# Antibody Fv changes against a Methylobacterium resolvase

The binder covered a surface of helices and a connecting loop on a resolvase from Methylobacterium nonmethylotrophicum, possibly a single domain of that protein.

Target sequence: MAGKMKTGIDPFACKGRQTSIQVRRERARQHAAHVTPVINEVRAGGAMTLRAVADALNARGIPTARGRQWSATQVRRVMTWTA

Starting Fv: VH: EVQLLESGGGLVQPGGSLRLSCAASGLTFSDYRMTWVRQAPGKGLEWVSGINAYGTKTYYADSVKGRFTISRDNSKNTLYLQMNSLRAEDTAVYYCAKDPLSFPGFDYWGQGTLVTVSS VL: DIQMTQSPSSLSASVGDRVTITCRSSQGGDIDLAWYQQKPEKAPQSLIYAGDLLESGVPSRFSGSGSGTDFTLTISNLQPEDFATYYCQQQGDSSSTFGGGTKVEIK

Structure prediction before any mutation:
Amino acid sequence: MAGKMKTGIDPFACKGRQTSIQVRRERARQHAAHVTPVINEVRAGGAMTLRAVADALNARGIPTARGRQWSATQVRRVMTWTA
Amino acid sequence: EVQLLESGGGLVQPGGSLRLSCAASGLTFSDYRMTWVRQAPGKGLEWVSGINAYGTKTYYADSVKGRFTISRDNSKNTLYLQMNSLRAEDTAVYYCAKDPLSFPGFDYWGQGTLVTVSS
Amino acid sequence: DIQMTQSPSSLSASVGDRVTITCRSSQGGDIDLAWYQQKPEKAPQSLIYAGDLLESGVPSRFSGSGSGTDFTLTISNLQPEDFATYYCQQQGDSSSTFGGGTKVEIK
Repeated sequence: MAGKMKTGIDPFACKGRQTSIQVRRERARQHAAHVTPVINEVRAGGAMTLRAVADALNARGIPTARGRQWSATQVRRVMTWTA
Repeated sequence: EVQLLESGGGLVQPGGSLRLSCAASGLTFSDYRMTWVRQAPGKGLEWVSGINAYGTKTYYADSVKGRFTISRDNSKNTLYLQMNSLRAEDTAVYYCAKDPLSFPGFDYWGQGTLVTVSS
Repeated sequence: DIQMTQSPSSLSASVGDRVTITCRSSQGGDIDLAWYQQKPEKAPQSLIYAGDLLESGVPSRFSGSGSGTDFTLTISNLQPEDFATYYCQQQGDSSSTFGGGTKVEIK
């Protein structure tokens, strides 16, 4: 049973919150970088709309960062992270 | 620097044929979908035809289907449009355009080549 | 296929004005809409893609907005070089469609 440090002014509390934001941003970038080559491949092969790209990713079983189905909006969001 | 240069336009009689070319440079041509867009004098833009990066899927506007054939030679970085059974309404400046990898649209355009179909 | 209704077909404006051009798509969809600028006797140039993203080198006075079937190009603080014809374009699965164009003229 690990005790937790309890202070009125904890210098790590602010740094921990900033670190968590940085971790979430880095995870989003890593996921976007992982998926972008697949997006480029399906577009080169004939998926001409963002919706068609989403459908191709879903057909391949590739999940979003949150483990969900792709939508055109999610494809756009991923592509703007890598821009 | 990406450059697209159309050629092969000219004056042709109705029922005639022309082959347009688009020479591409400054890019890995085989990565990109390519498109022909035309513009009749004093009129707006009209999408004509598209082709995937591999040359295995082709698409045509209803107005040209069965008369025009898009193709590409990735070893020569060249896009083609074979136009048969030409009609007066095919008179236009023909542009080739590049579809980017990231988003739908046409990020680079050639300067165009004029096709005039007249008796 | 998709039909695009672009309005107005022309407008007159002065340097410094804010102008708005609209496009309506016959099919609701995602953000596959682009905007192009064309000056007389020149090829079109890409201006905005994915509904609201500016191409490299495009001034921030240009902005895109909208969703579903209704999209808008706005030019704030109109400059002399902005007098041109503007086209929207919707990408479909097997075709593409341009709007009819909007000529922006000096008043």

All structures and binding effects here were computed, and none was measured. Numbering ran sequentially along each chain; binder residues are marked VH or VL, and unmarked residues belong to the target. Each candidate was built from and compared with the reference, the best design up to then.

## VH Y to S at position 54 and P to A at 104; VL G to E at 92

This candidate underperformed in silico and could not be placed reliably. VH Y54 had rested against A44 and G45, and VH P104 against R43. Smaller side chains may have sacrificed that packing, though the added glutamate could also have mattered.

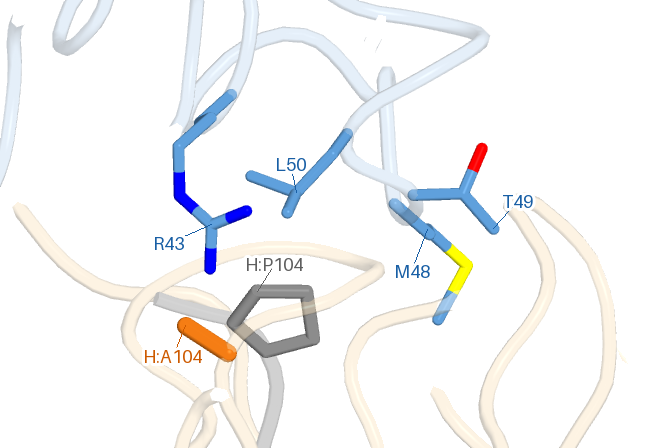
VH P to A at position 104 near R43 and M48, overlaid on the earlier pose (old side chain gray, new orange, target blue). These views use one predicted model apiece and draw its polar contacts as dashes; the text goes by what most predictions agree on, which may be fewer bonds.

## VH N to E at position 52; VL D to L at 32 and D to P at 93

These changes were predicted to be very damaging. The original residues had hydrogen-bonded to the G45 backbone, the L50 backbone and T49, respectively. No dependable pose emerged, but leucine and proline side chains cannot form such bonds.

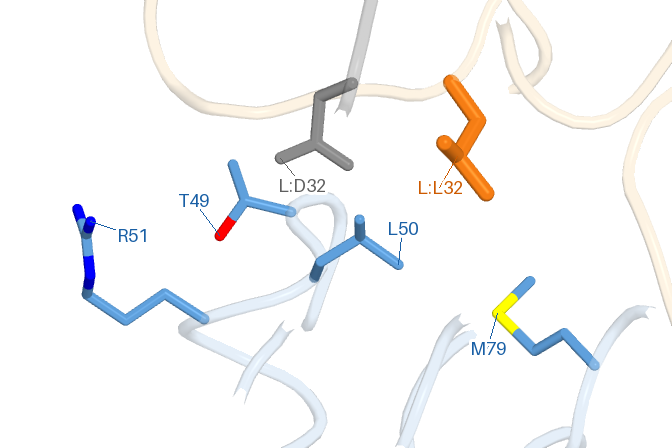
VL D to L at position 32, near T49 and L50.

## VH L to K at position 101; VL D to W at 32 and D to E at 93

The trio was predicted to be tolerated but was not kept. VH K101 and VL E93 preserved their predecessors' contacts. VL W32 still lay against L50, without the aspartate's hydrogen bond or T49 packing.

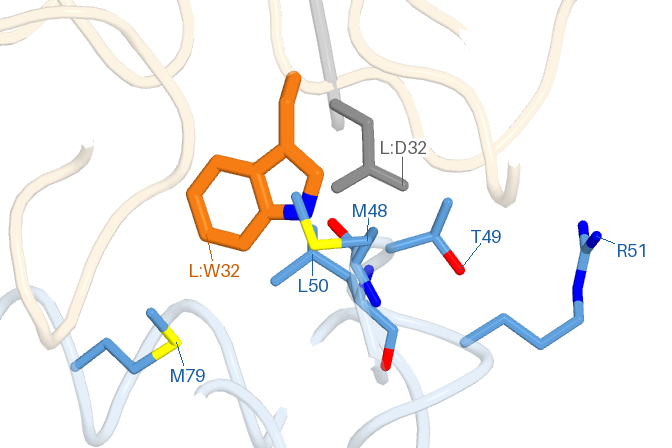
VL D to W at position 32, near T49 and L50.

## VH A to M at position 53 and Y to V at 54; VL Q to S at 91

This combination was expected to hurt badly, and its placement was uncertain. In CDR-H2, VH A53 had bonded backbone to backbone with A44, a close approach that methionine might obstruct. The other changes shortened side chains that had covered A44, G45 and M48.

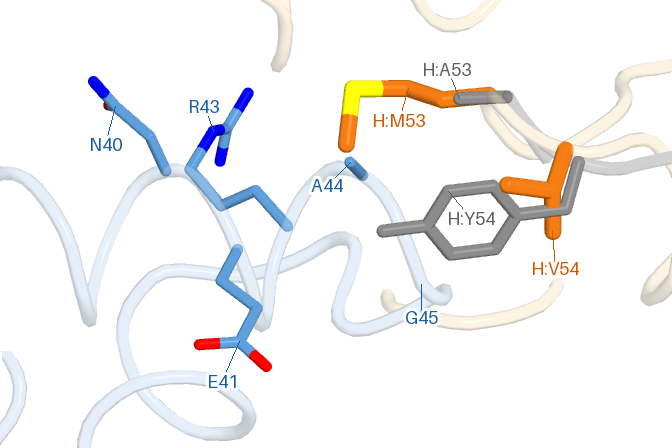
VH A to M at position 53 and Y to V at 54, overlaid on the earlier pose near A44 and G45.

## VH Y to H at position 59 and P to A at 100

The pair was predicted to be harmless, and the reference stayed. VH H59 only grazed M48, where tyrosine had packed, while VH A100 gained a possibly compensating backbone hydrogen bond to R43.

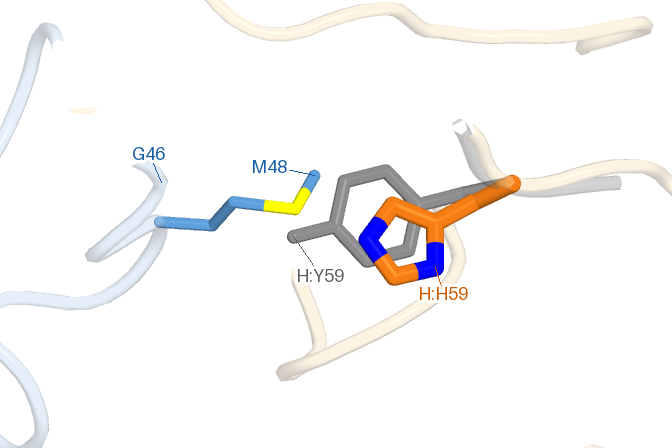
VH Y to H at position 59, near G46 and M48.

## VH D to Q at position 99 and P to D at 100; VL A to Y at 50

This candidate roughly tied in silico and was set aside. VL Y50 in CDR-L2 added a hydrogen bond to R43 and packing against L50. VH F103 lost contacts with R43 and R76, perhaps cancelling the gain.

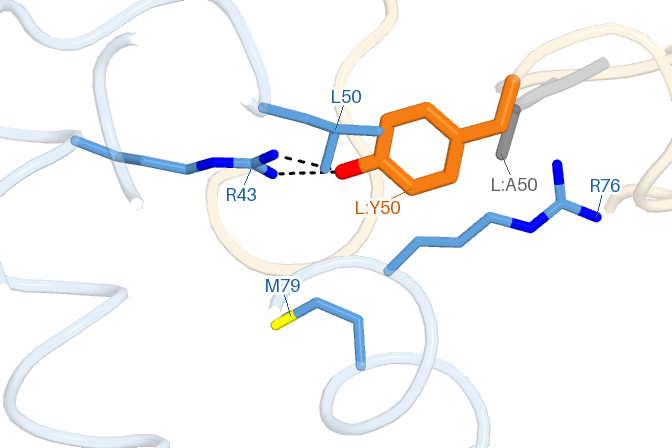
VL A to Y at position 50, near R43, L50 and R76.

## VH Y to K at position 59; VL G to E at 92

Together these were predicted to be very harmful, leaving no credible pose. VH Y59 had leaned on M48, and VL G92 had skimmed M48 and T49. Charged groups may have been poor neighbours for the methionine.

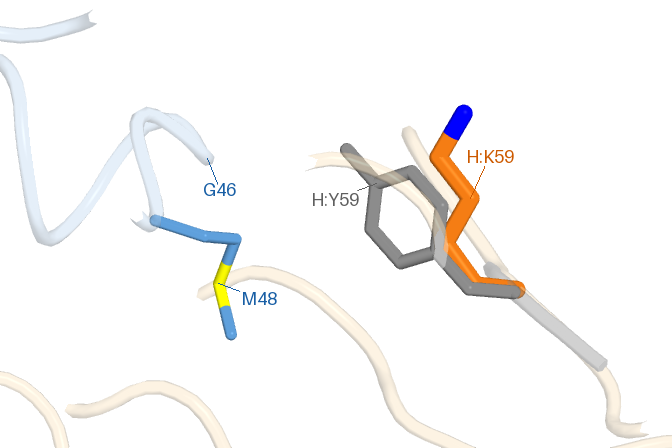
VH Y to K at position 59, near G46 and M48.

## VH K to T at position 57 and F to Y at 103

The candidate underperformed in silico, with its binding mode unresolved. VH K57 had merely brushed G45, whereas VH F103 in CDR-H3 had nestled against R76 and M79. An added hydroxyl might fit poorly there, though neither change was tested alone.

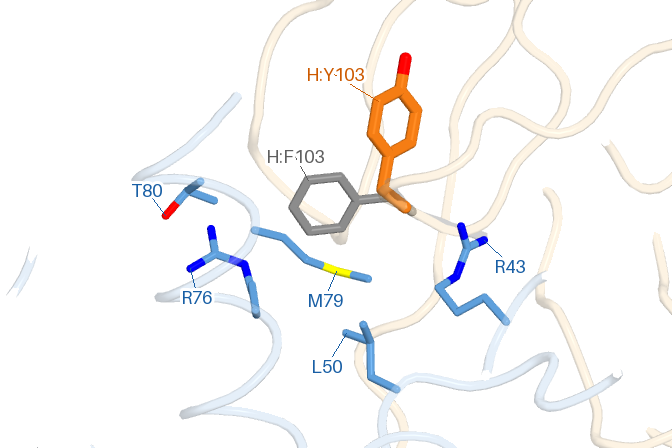
VH F to Y at position 103, near R76 and M79.

## VH L to R at position 101; VL I to L at 31

This pair was predicted to be advantageous and entered the reference. VH R101 retained the N40 packing and backbone hydrogen bond to R43, and VL L31 still met R76. These unchanged contacts did not explain the gain.

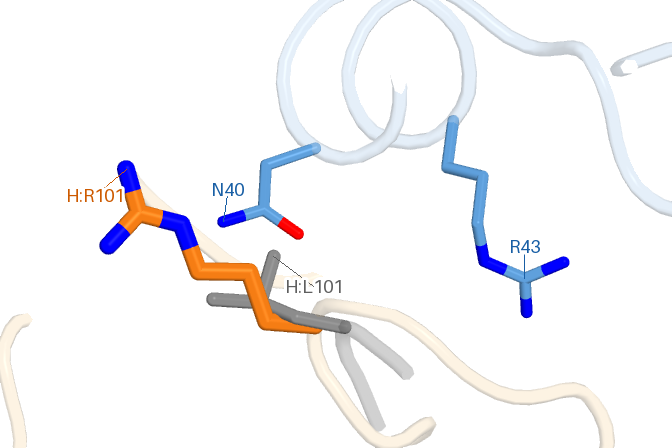
VH L to R at position 101, near N40 and R43.

## VH R to Y at position 33, R to T at 101 and S to T at 102

These were expected to hurt severely, and no trustworthy complex emerged. All three original residues had hydrogen-bonded with R43, so replacing them together may have disturbed how CDR-H1 and CDR-H3 enclosed it.

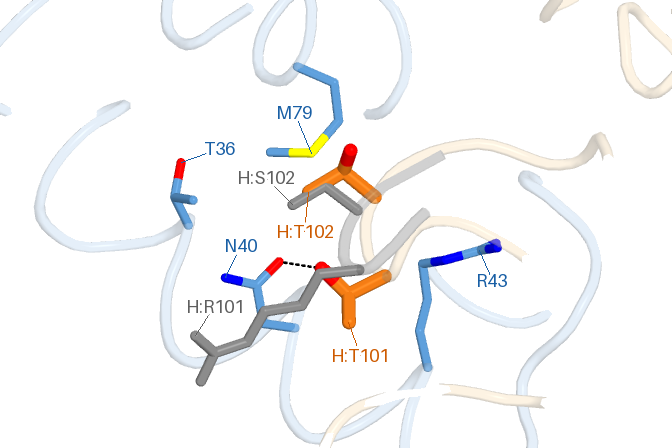
VH R to T at position 101 and S to T at 102, near N40 and R43.

## VH D to S at position 31, R to G at 33 and T to S at 56

The set was predicted to be neutral and was not adopted. VH G33 removed a positive charge beside R43, but also the arginine's hydrogen bond and packing, plausibly an even trade. VH positions 31 and 56 stayed peripheral.

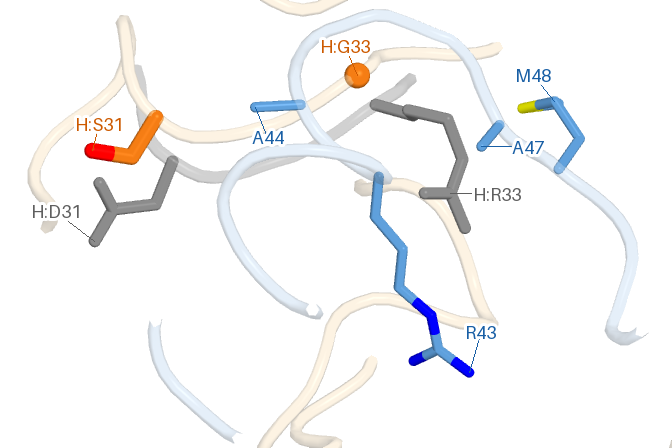
VH R to G at position 33 and D to S at 31, near R43 and A44.

## VH A to I at position 53; VL D to S at 93

This candidate underperformed heavily in silico and lacked a reliable pose. Branched isoleucine may have crowded the backbone pairing with A44, while serine may have lost the hydrogen bond from VL D93 to T49.

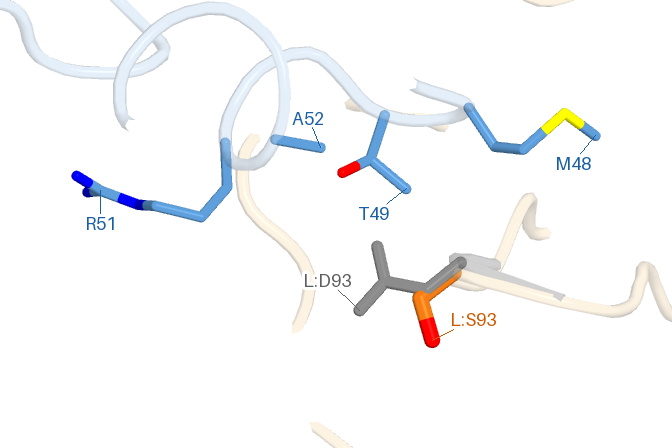
VL D to S at position 93, near T49 and R51.

## VH D to S at position 31 and P to R at 100

The pair was predicted to be helpful, and both changes were carried forward. VH R100 hydrogen-bonded through its backbone to R43, VH S102 gained packing against M79, and VH S31 remained marginal. Removing proline may have freed CDR-H3, although alanine had made the same bond earlier without a net gain.

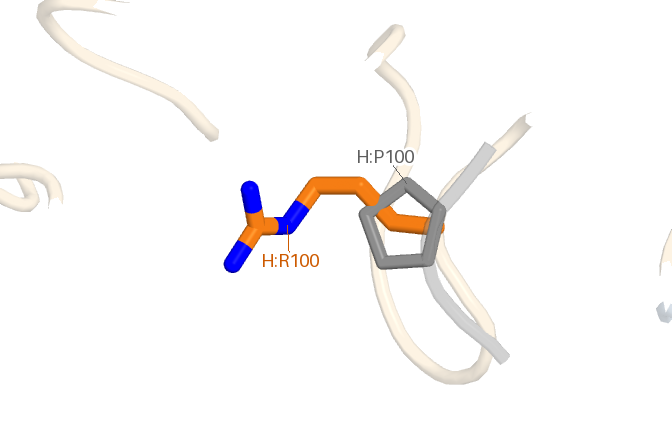
VH P to R at position 100, with no target residue close enough to draw.

## VH Y to I at position 59, S to F at 102 and P to Y at 104

These changes were predicted to be highly damaging, with no convincing placement. VH S102 had fitted among N40, R43 and M79, so two new rings may have overfilled the CDR-H3 site. The VH Y59 ring against M48 was also removed.

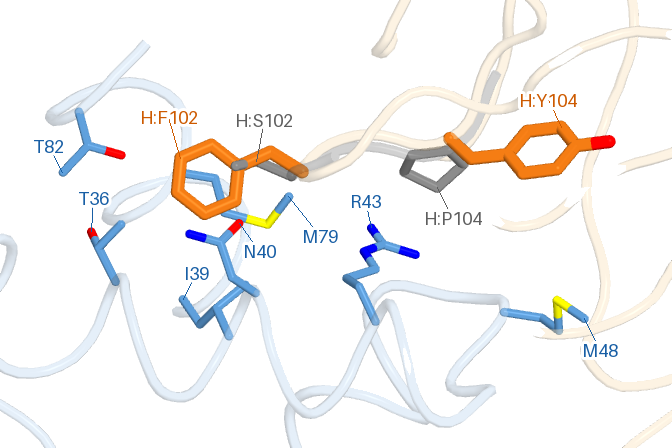
VH S to F at position 102 and P to Y at 104, near N40, R43 and M79.

## VH S to T at position 102; VL Q to N at 91

This combination was predicted to be tolerated but did not replace the reference. VH T102 kept serine's contacts. VL N91 in CDR-L3 added a hydrogen bond to the M48 backbone, while VL D32 and VL D93 lost theirs to L50 and T49.

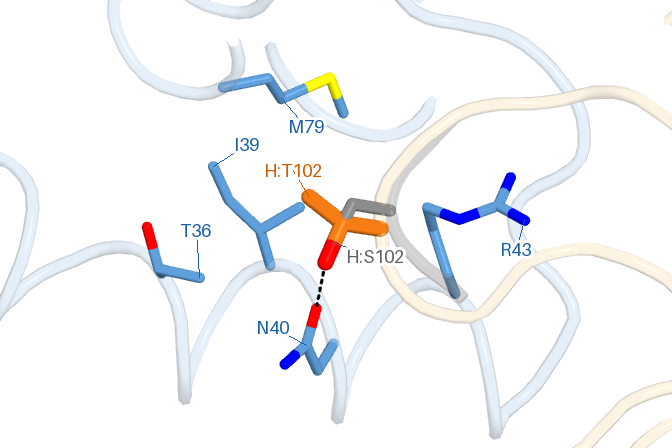
VH S to T at position 102, near N40, R43 and M79.

## VH R to G at position 33 and T to S at 56; VL Q to N at 91

This candidate outperformed the reference in silico and replaced it. The like charge beside R43 disappeared, VL N91 bonded to the M48 backbone, and VH Y59 to the G46 backbone. VH S56 made no lasting contact. Each change had appeared in a neutral candidate, so the benefit probably depended on combination or background.

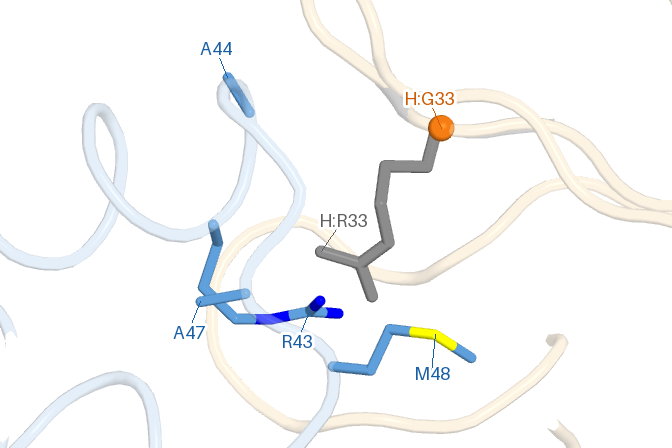
VH R to G at position 33, near R43 and M48.

## VL L to N at position 53 and G to A at 92

The pair was predicted to be strongly harmful. Both original residues had touched the target only lightly, and although VH S102 lost its hydrogen bond to N40, contacts explained little. Glycine may have permitted a CDR-L3 shape that other residues disfavor.

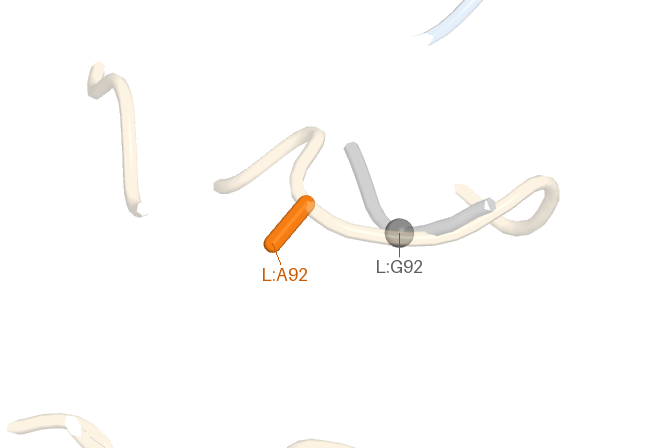
VL G to A at position 92, with the old binder overlaid on the new pose and no target residue close enough to draw.

## VL L to V at position 31 and N to Q at 91

These changes were expected to hurt and were dropped. VL Q91 still packed against M48 but lost the bond to its backbone. That loss may have outweighed new contacts, including those of VL V31 with L50 and R76, though the changes were not separated.

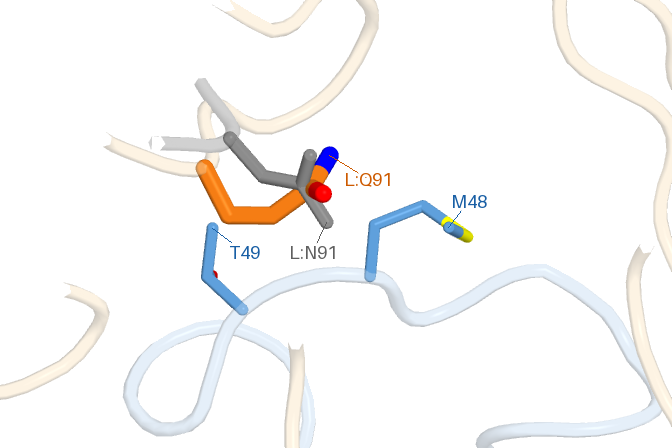
VL N to Q at position 91, near M48 and T49.

## The final design and what the predictions favored

Best design overall: VH: EVQLLESGGGLVQPGGSLRLSCAASGLTFSSYGMTWVRQAPGKGLEWVSGINAYGSKTYYADSVKGRFTISRDNSKNTLYLQMNSLRAEDTAVYYCAKDRRSFPGFDYWGQGTLVTVSS VL: DIQMTQSPSSLSASVGDRVTITCRSSQGGDLDLAWYQQKPEKAPQSLIYAGDLLESGVPSRFSGSGSGTDFTLTISNLQPEDFATYYCQQNGDSSSTFGGGTKVEIK

It far outperformed the start in silico, carrying VH S31, G33, S56, R100 and R101, plus VL L31 and N91.

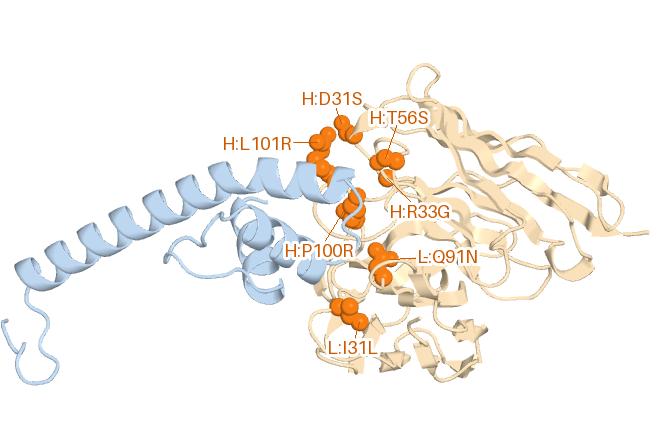
The final complex, with the target pale blue, the binder pale orange and side chains differing from the start as orange spheres.

The predictions favored surrounding R43 with CDR-H3 backbone hydrogen bonds, with small, polar VH S102 bonding to N40 and aromatic VH F103 against M79. Acidic side chains met the target's arginines: VH D99 with R43, VL D52 with R76 and VL D93 with R51. Along A44 to M48, the preferred design bonded to exposed backbone through VH N52, small VH A53, VH Y59 and the short amide of VL N91, while VH Y54 supplied aromatic packing. The arginine at VH position 33 was dispensable.

The predictions disfavored candidates with bulk at VH positions 53 or 102, a smaller residue at VH 54, a non-aromatic one at VH 59, or replacement of VH P104 or VL G92. Because changes always came in groups, each of these cautions remained an inference.